# Nanobody design against a Pseudoalteromonas SH3b domain-containing protein

Target, an SH3b domain-containing protein from unclassified Pseudoalteromonas: MKRVVALLILLTSHAAISQQLDLGINFVNVDSLNVRELPNSNSKVVGKKIFRQGVDVLEYQGDWAKISFYNEGKVSMKWISASYLVKTRPDNKKNKYELNAIKEQIPRSSNEKAGYFLLYTEVVNGNFITLHERTSSASTGYTKTEFNCNTKQYRVLGYTERHIENIYFDDTPTNWAYSRQGSSKYDLINYVCSTKR

Starting nanobody, numbered sequentially along the chain: QVQLVESGGGLVQAGGSLRLSCAASGSIAGARLMGWYRQAPGKQRELVAAIILGGDTYYADSVKGRFTLSRDNAKNTVYLQMNSLKPEDTAVYYCNVRTDGSYWGQGTQVTVSS

A model of the two together, with the target as the first chain:
């Protein structure tokens, strides 16, 4: 009796294990993917994801994936078609970071003791996209930031404390903001806009 | 790498309460998600409750008002208080923590008898 029950449990556990393997970070494998209010193609479109963008899949319902969706500083649960998701980020050499062998130190206007180092820059549609490291005695973190040198507004595209070669970002950006004088974002923007334009 | 250990499951009569605990072996600071899934026999694993980075807490419709998710950062522990339990709540409950990766506990059985 217990062995027969264990076999039935193993069969259901196999199906659950397959679904569990697909949960977590997945990547969009199409140019544009609608984010919808409900898990059907007739429901309201509330946003979009783009090619190679990461999404955090919370669960599946049929052909639909429920994701964490950040919009205007709020998080909600929304739906995307699962058929356009893949577990491994698709290749696209344009979006792959080319990291420098020598880290550029970002000068700080404050007395903060952590070190800040610019690792990567690119210009996309008139905005800078940067990757920088913050290193203190307690931790090392990496931040992907987008900003405009004319308006001085920025948003955070992602953050991780993992080793840089294993960087996976939540591609849900923060709202646009102005940096506070003396902040690390203020110093990042000033350094990049004065030295990389 | 984070290891998760669930506890607090067991057998309880309908209308009763249980408190599940999920102790993490490492730092859960900065986790994108901390929460509980459950899986009943013959059914798919479903999200029950989750604390999402940014302070929002999600509850499945079937448990709203009955279950409460909380955390104790000093103990690296996530709790699920389950009140007014129903036979439909019978499942294996799994803790899930998502940082740079996704980590799962071994599961704890909850059985609600009528």
């Amino acid at each position: 009796m217990k062995r027969v029950v264990a076999l039935l449990i193993l069969l259901t556990s196999h199906a659950a294990i397959s679904q569990q393997l697909d949960l977590g970070i997945n990547f969009v494998n199409v140019d544009s993917l609608n984010v919808r209010e409900l898990p059907n193609s007739n429901s309201k479109v509330v946003g979009k994801k783009i090619f190679r963008q990461g999404v955090d899949v919370l669960e599946y319902q049929g052909d639909w994936a429920k994701i964490s969706f950040y919009n205007e500083g709020k998080v909600s649960m929304k739906w995307i078609s699962a058929s356009y998701l893949v577990k491994t980020r698709p290749d696209n050499k344009k979006n792959k970071y080319e990291l420098n062998a020598i880290k550029e130190q970002i000068p700080r206007s404050s007395n903060e003791k952590a070190g800040y180092f610019l690792l990567y820059t690119e210009v996309v549609n008139g905005n800078f996209i940067t990757l920088h490291e913050r290193t203190s005695s307690a931790s090392t973190g990496y931040t992907k930031t987008e900003f405009n040198c004319n308006t001085k507004q920025y948003r955070v595209l992602g953050y991780t404390e993992r080793h840089i070669e294993n960087i996976y970002f939540d591609d849900t950006p923060t709202n646009w903001a102005y940096s506070r004088q003396g902040s690390s974002k203020y110093d990042l923007i000033n350094y990049v806009c004065s030295t990389k334009r | 790498q984070v290891q998760l250990v669930e506890s607090g499951g067991g057998l309880v009569q309908a209308g009763g309460s249980l408190r599940l605990s999920c102790a993490a072996s490492g730092s859960i600071a900065g986790a994108r998600l901390m929460g509980w899934y459950r899986q009943a026999p013959g059914k798919q694993r479903e999200l029950v409750a989750a604390i999402i980075l940014g302070g929002d807490t999600y509850y499945a419709d079937s448990v709203k008002g009955r279950f409460t998710l909380s955390r104790d950062n000093a103990k690296n522990t996530v709790y699920l208080q389950m009140n007014s339990l129903k036979p439909e709540d019978t499942a294996v409950y799994y803790c899930n923590v998502r940082t740079d990766g996704s980590y799962w506990g071994q599961g704890t059985q909850v059985t609600v008898s009528s």

All structures and effects on binding described here were computed rather than measured.

## Trial 1: R32→N/I52→D/L53→F/Y58→G

Binder R32 formed a salt bridge with target D56, binder I52 and Y58 lay against target M77, and the backbone of binder L53 hydrogen-bonded to target Y70. The variant was predicted to lower affinity. No reliable pose emerged, though losing both a charge pair and hydrophobic contacts was a plausible cause.

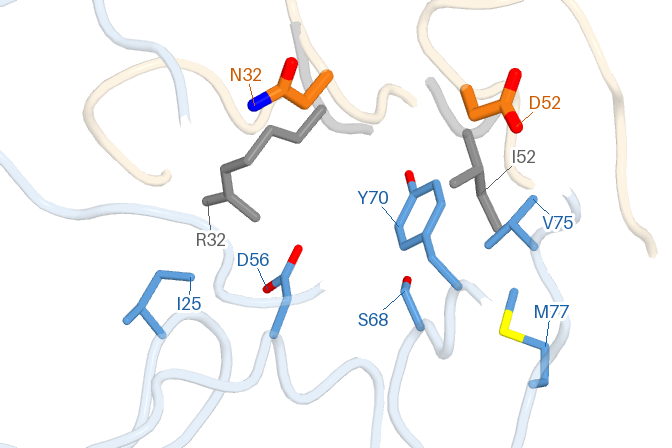
R32→N/I52→D near target D56, V75 and M77, with old side chains gray, new ones orange and target residues blue. Here and below, any dashes link polar atoms that lie close in one sampled model; some don't hold up in repeat predictions, and the text doesn't count them.

## Trial 2: L53→Q/S102→T

Binder L53 held the backbone bond to target Y70, while binder S102 had no lasting contact. When L53→Q/S102→T was introduced, predicted binding improved, and both substitutions were kept. In a shifted pose, Q53 grazed target V75, T102 grazed target G24, and binder L47 moved its packing from target L58 to E59. These modest changes did not clearly explain the gain.

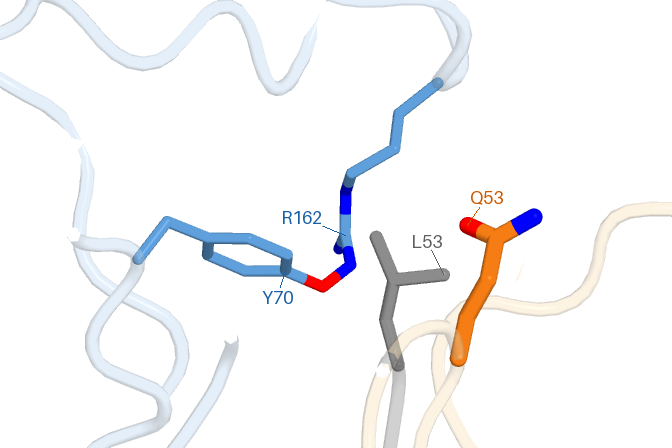
L53→Q with target Y70 and R162.

## Trial 3: R32→K/I52→V/Q53→E/D100→L

Binder R32 paired with target D56, binder I52 and Q53 met target V75, and binder D100 had no steady partner. Had the binder taken on these substitutions, the expected result would have been a large loss of binding. The pose was uncertain, so even the conservative lysine and valine could not be assumed harmless.

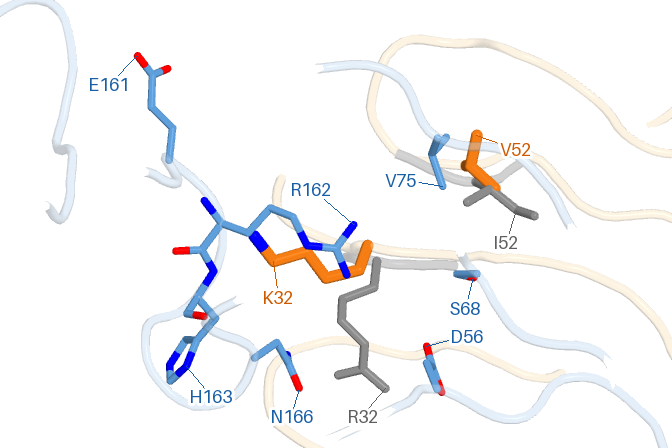
R32→K/I52→V on the earlier pose, near target D56, S68 and V75.

## Trial 4: R32→D/G54→L/D100→N

Binder R32 supplied the salt bridge, binder G54 brushed target K74 and V75, and binder D100 was free. The variant was predicted to lower affinity sharply. It could not be placed reliably; an aspartate facing target D56 may have turned attraction into repulsion.

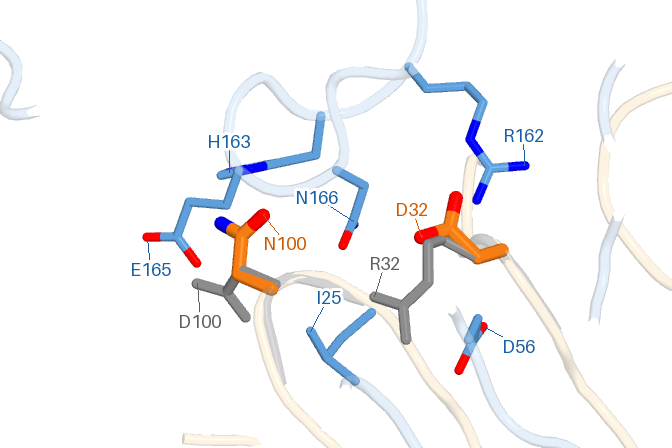
R32→D/D100→N on the earlier pose, near target I25 and D56.

## Trial 5: I52→L/T99→L/T102→Y

Binder I52 rested on target V75 and M77, binder T102 skimmed target G24, and binder T99 made no steady contact. When these substitutions entered the best design so far, modelled binding declined steeply. No dependable pose showed why, although two larger side chains might have disturbed CDR3.

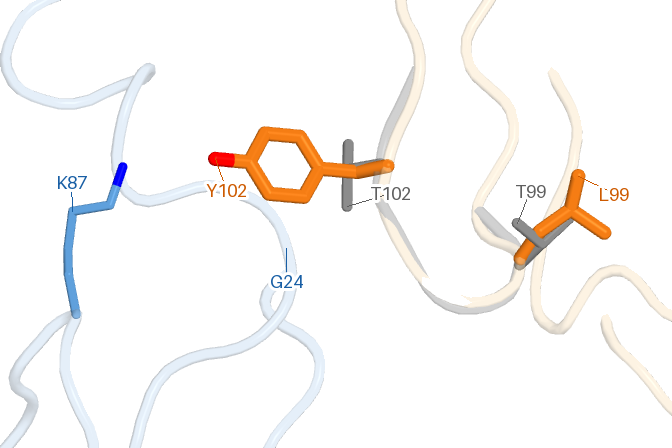
T99→L/T102→Y on the earlier pose, with target G24 and K87.

## Trial 6: R32→W/Q53→D

Binder R32 engaged target I25 and D56, while binder Q53 just reached target V75. Adopting R32→W/Q53→D would have brought a large predicted loss. The pose was unresolved, but tryptophan lacks the charge needed to keep the salt bridge, which probably contributed.

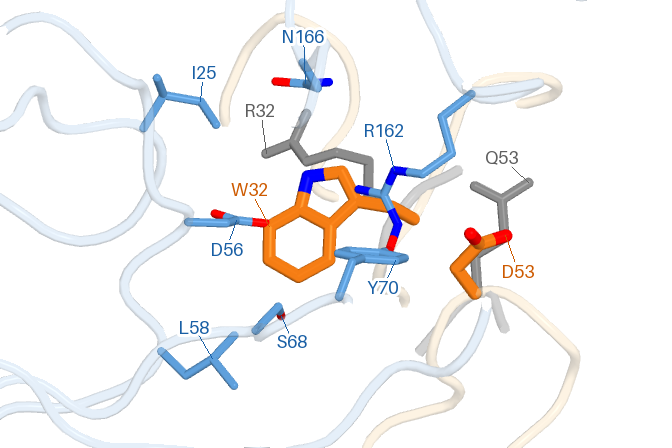
R32→W/Q53→D on the earlier pose, near target I25, D56 and Y70.

## Trial 7: R32→V/L33→A/G55→K

Alongside the R32 salt bridge, binder L33 and G55 lightly touched target L58 and V75, respectively. The variant was computed to be strongly affinity-lowering. Its placement was unreliable, perhaps because two shortened CDR1 side chains gave up both reach and charge.

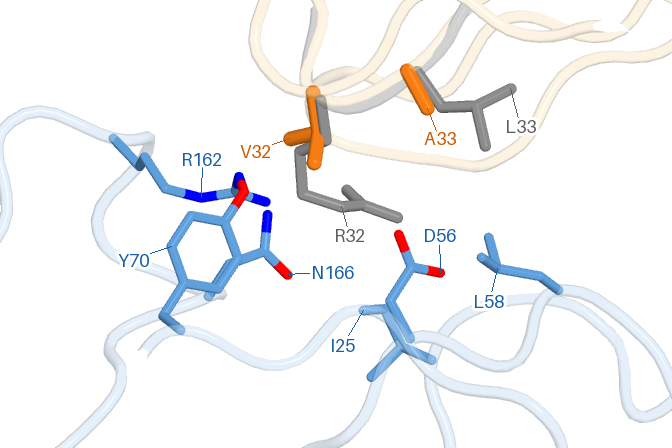
R32→V/L33→A on the earlier pose, near target I25, D56 and L58.

## Trial 8: R32→G/Y58→L/R98→E/D100→R

Binder R32 and R98 both paired with target D56, binder Y58 contacted target K66 and M77, and binder D100 was unengaged. With these substitutions, predicted binding fell sharply. No trustworthy pose remained, possibly because the target aspartate lost both positive partners and faced a glutamate.

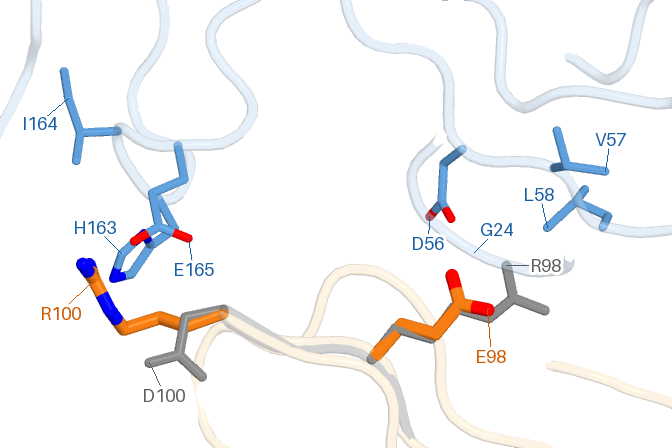
R98→E/D100→R on the earlier pose, near target D56 and V57.

## Trial 9: R32→I/G55→V/Y58→F/D100→E

Binder R32, G55 and Y58 touched target D56, V75 and K66, respectively; binder D100 had no regular contact. Taking on this set would have meant much weaker predicted binding. The pose was uncertain, but isoleucine could not keep the salt bridge, and phenylalanine lacked tyrosine's hydrogen-bonding hydroxyl.

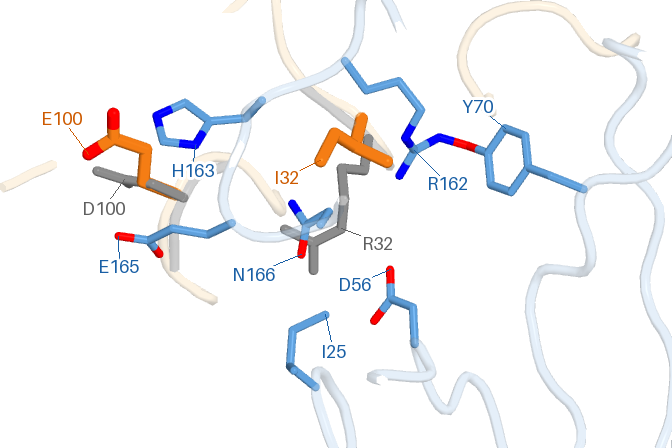
R32→I/D100→E on the earlier pose, near target I25 and D56.

## Trial 10: I52→F/Q53→E/R98→Y/D100→R

Binder I52 and Q53 met target V75, binder R98 bonded to target D56 and the V57 backbone, and binder D100 was free. The variant was predicted to reduce affinity greatly. Without a credible pose, crowding by the two new rings remained only a guess.

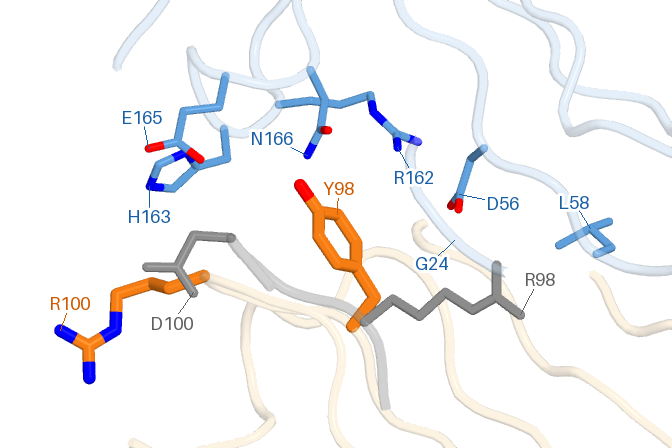
R98→Y/D100→R on the earlier pose, near target G24, D56 and L58.

## Trial 11: Q53→S/Y58→K

Binder Q53 grazed target V75, and binder Y58 hydrogen-bonded to target K66 while leaning on M77. When Q53→S/Y58→K was introduced, computed binding dropped steeply. No firm pose was found; the new lysine may have been repelled by target K66.

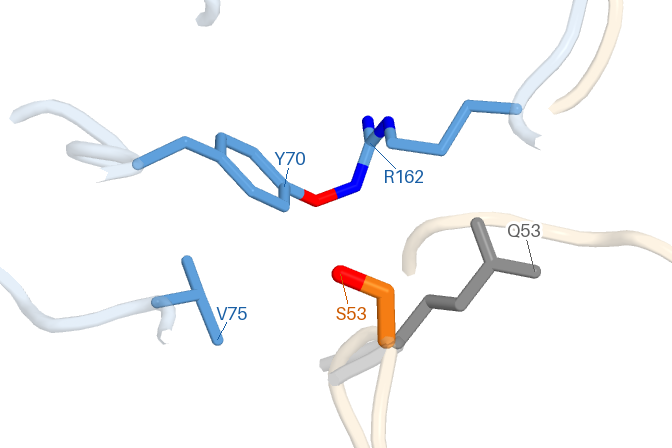
Q53→S on the earlier pose, near target Y70 and V75.

## Trial 12: G55→V/R98→N/G101→K

Binder R98 formed a salt bridge with target D56 and bonded to the V57 backbone. Binder G55 brushed target V75, and binder G101 had no steady partner. Taking on G55→V/R98→N/G101→K was predicted to improve binding, and all three were carried forward.

The pose shifted. N98 hydrogen-bonded to target D56 and lay against G24, while V55 and K101 grazed target G73 and I25, respectively. Binder R32 and L33 settled against target D56, and R32 bonded to the target G54 backbone. Binder Y37 and L47 lost their hydrogen bonds. A closer fit around the aspartate may have outweighed the lost bonds, though no substitution was tested alone.

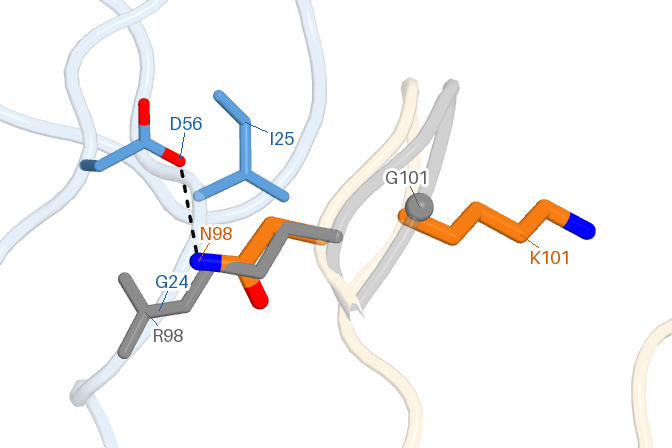
R98→N/G101→K with target G24, I25 and D56.

## Trial 13: A29→D/I52→L/Q53→L/D56→S

Binder I52, Q53 and D56 now all contacted target V75, with I52 also on target S68 and the binder's aspartate bonded to the V75 backbone. Binder A29 was free. The variant was predicted to enhance affinity and became the best design so far.

The restored L53 spanned target S68, Y70 and V75. Binder L52 and V55 also rested on V75, which S56 only skimmed, and D29 stayed unengaged. Better nonpolar coverage of this patch was the likely benefit.

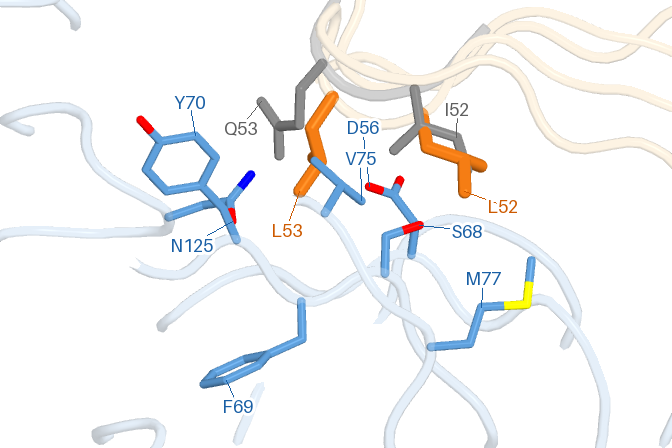
I52→L/Q53→L with target S68, Y70, V75 and M77.

## Trial 14: R32→T/L53→N/V55→E/S56→T

Binder R32 held target I25, G54 and D56, while binder L53, V55 and, lightly, S56 met the target's Y70 and V75 patch. When these substitutions were made, predicted binding declined. In a shifted pose, T32 made only a hydrogen bond to target D56, N53 lost target S68, and E55 hardly made contact, although T56 lay against target V75. The missing salt bridge and more polar CDR2 were both plausible causes.

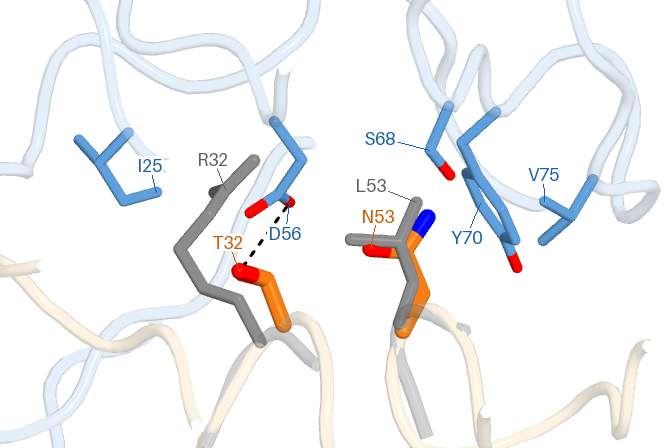
R32→T/L53→N with target I25, D56, Y70 and V75.

## Trial 15: D29→S/L53→D/T102→S

Binder L53 covered target S68, Y70 and V75, binder T102 met target G24 and the I25 backbone, and binder D29 was free. Accepting this set would have caused a large modelled loss of binding. D53 only brushed the patch, S102 kept the backbone hydrogen bond but lost G24, and S29 remained free. Putting a charge against a hydrophobic surface probably contributed.

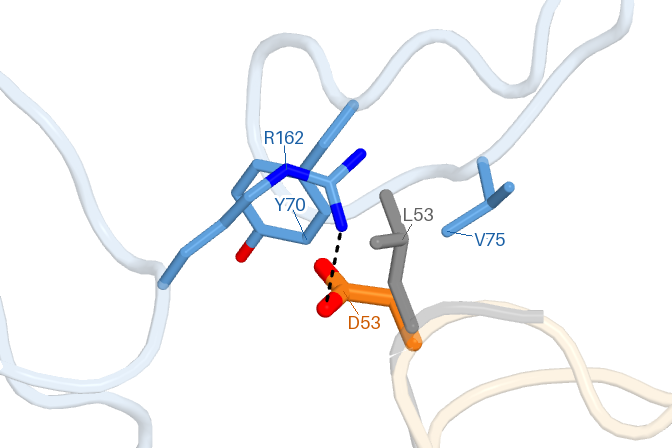
L53→D with target Y70 and V75.

## Trial 16: R32→G/Y58→D/T102→Y

Binder R32 paired with target D56, binder Y58 leaned on target M77, and binder T102 engaged target G24 and I25. The variant was computed to weaken affinity severely. It had no reliable pose, perhaps because three separate contact sites changed together.

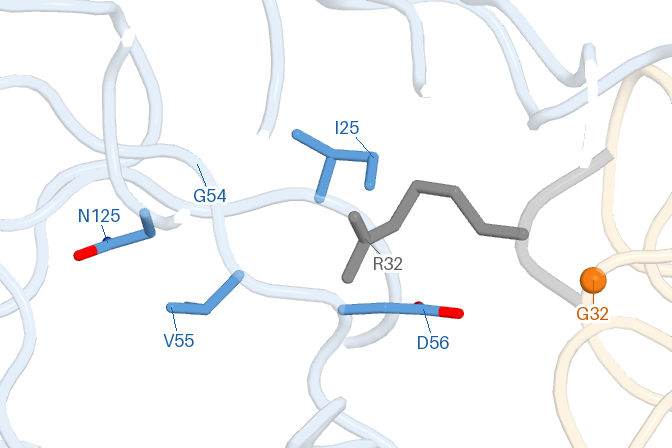
R32→G with target I25, G54 and D56.

## Trial 17: D29→S/L52→T/S56→L/Y58→F

Binder L52 and, faintly, S56 touched target V75, binder Y58 met target M77, and binder D29 had no partner. With this set introduced, predicted binding fell sharply. T52 retained V75, and L56 and F58 gained contacts, but the pose shifted: binder L53 lost target S68 and V75, and binder V55 lost target Y70. The new packing may have displaced more valuable packing.

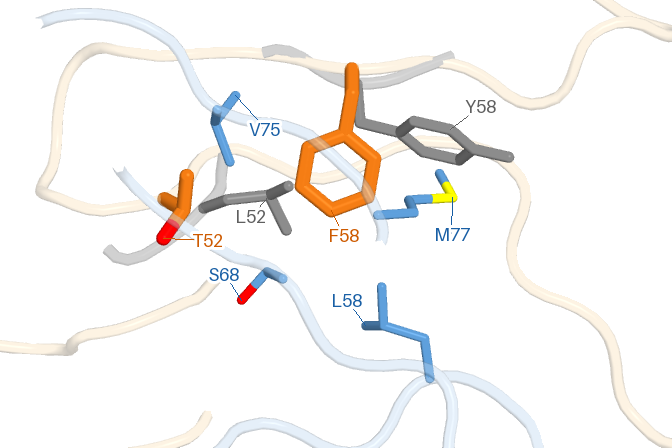
L52→T/Y58→F with target L58, S68, V75 and M77.

## Trial 18: S27→R/Y58→F

Binder S27 had no lasting contact, and binder Y58 rested on target M77. Adopting S27→R/Y58→F would have left predicted binding about the same, and it was not kept. Despite a pose shift, F58 stayed on M77 and R27 remained free, suggesting that the hydroxyl was dispensable at this stage.

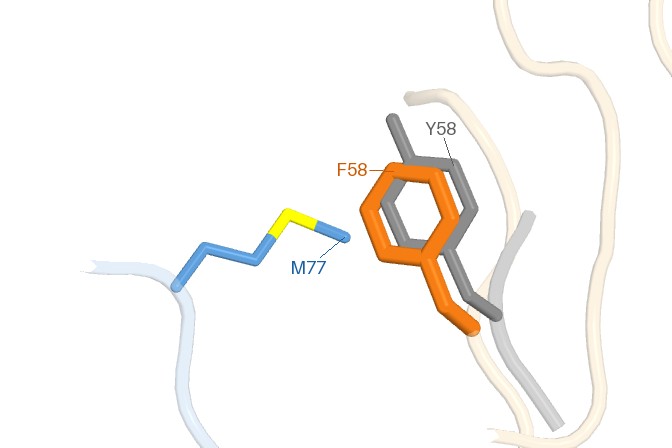
Y58→F with target M77.

## Overall design: A29→D/I52→L/G55→V/D56→S/R98→N/G101→K/S102→T

The best design came from trial 13: QVQLVESGGGLVQAGGSLRLSCAASGSIDGARLMGWYRQAPGKQRELVAAILLGVSTYYADSVKGRFTLSRDNAKNTVYLQMNSLKPEDTAVYYCNVNTDKTYWGQGTQVTVSS

It accumulated the substitutions of trials 2, 12 and 13, with position 53 returning to leucine. Its interface was modelled with confidence, and its predicted binding was far better than the starting nanobody's.

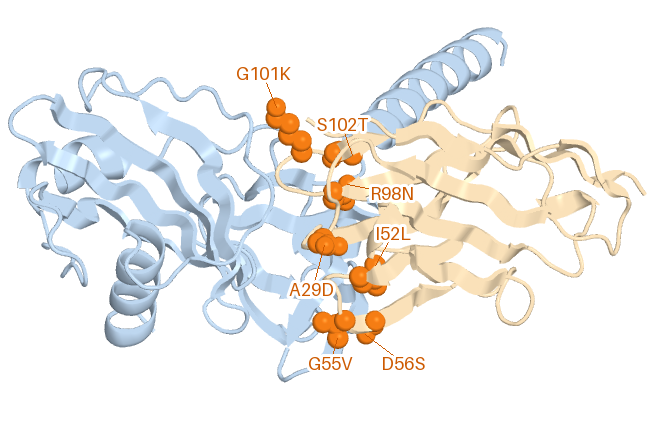
The final complex, with the target pale blue, the binder pale orange and side chains that differ from the start as orange spheres.

## What the predictions favored

The predictions favored arginine at binder position 32, pairing with target D56 and lying against I25. Every variant that replaced it fared worse, even with lysine, though each carried other substitutions too. A second salt bridge was unnecessary, since a neutral hydrogen-bonding asparagine served at binder position 98. Binder T102 supplied both packing on target G24 and a bond to the I25 backbone.

In CDR2, the predictions favored aliphatic L52, L53 and V55 over the target's Y70 and V75 patch, and an aromatic ring at binder position 58 against target M77. Binder L33 and framework Y37, R45 and L47 completed the interface. The predictions disfavored combinations that removed R32, put acidic residues at binder positions 52, 53 or 55, removed the ring at 58, or added bulk while pulling L53 away from its patch.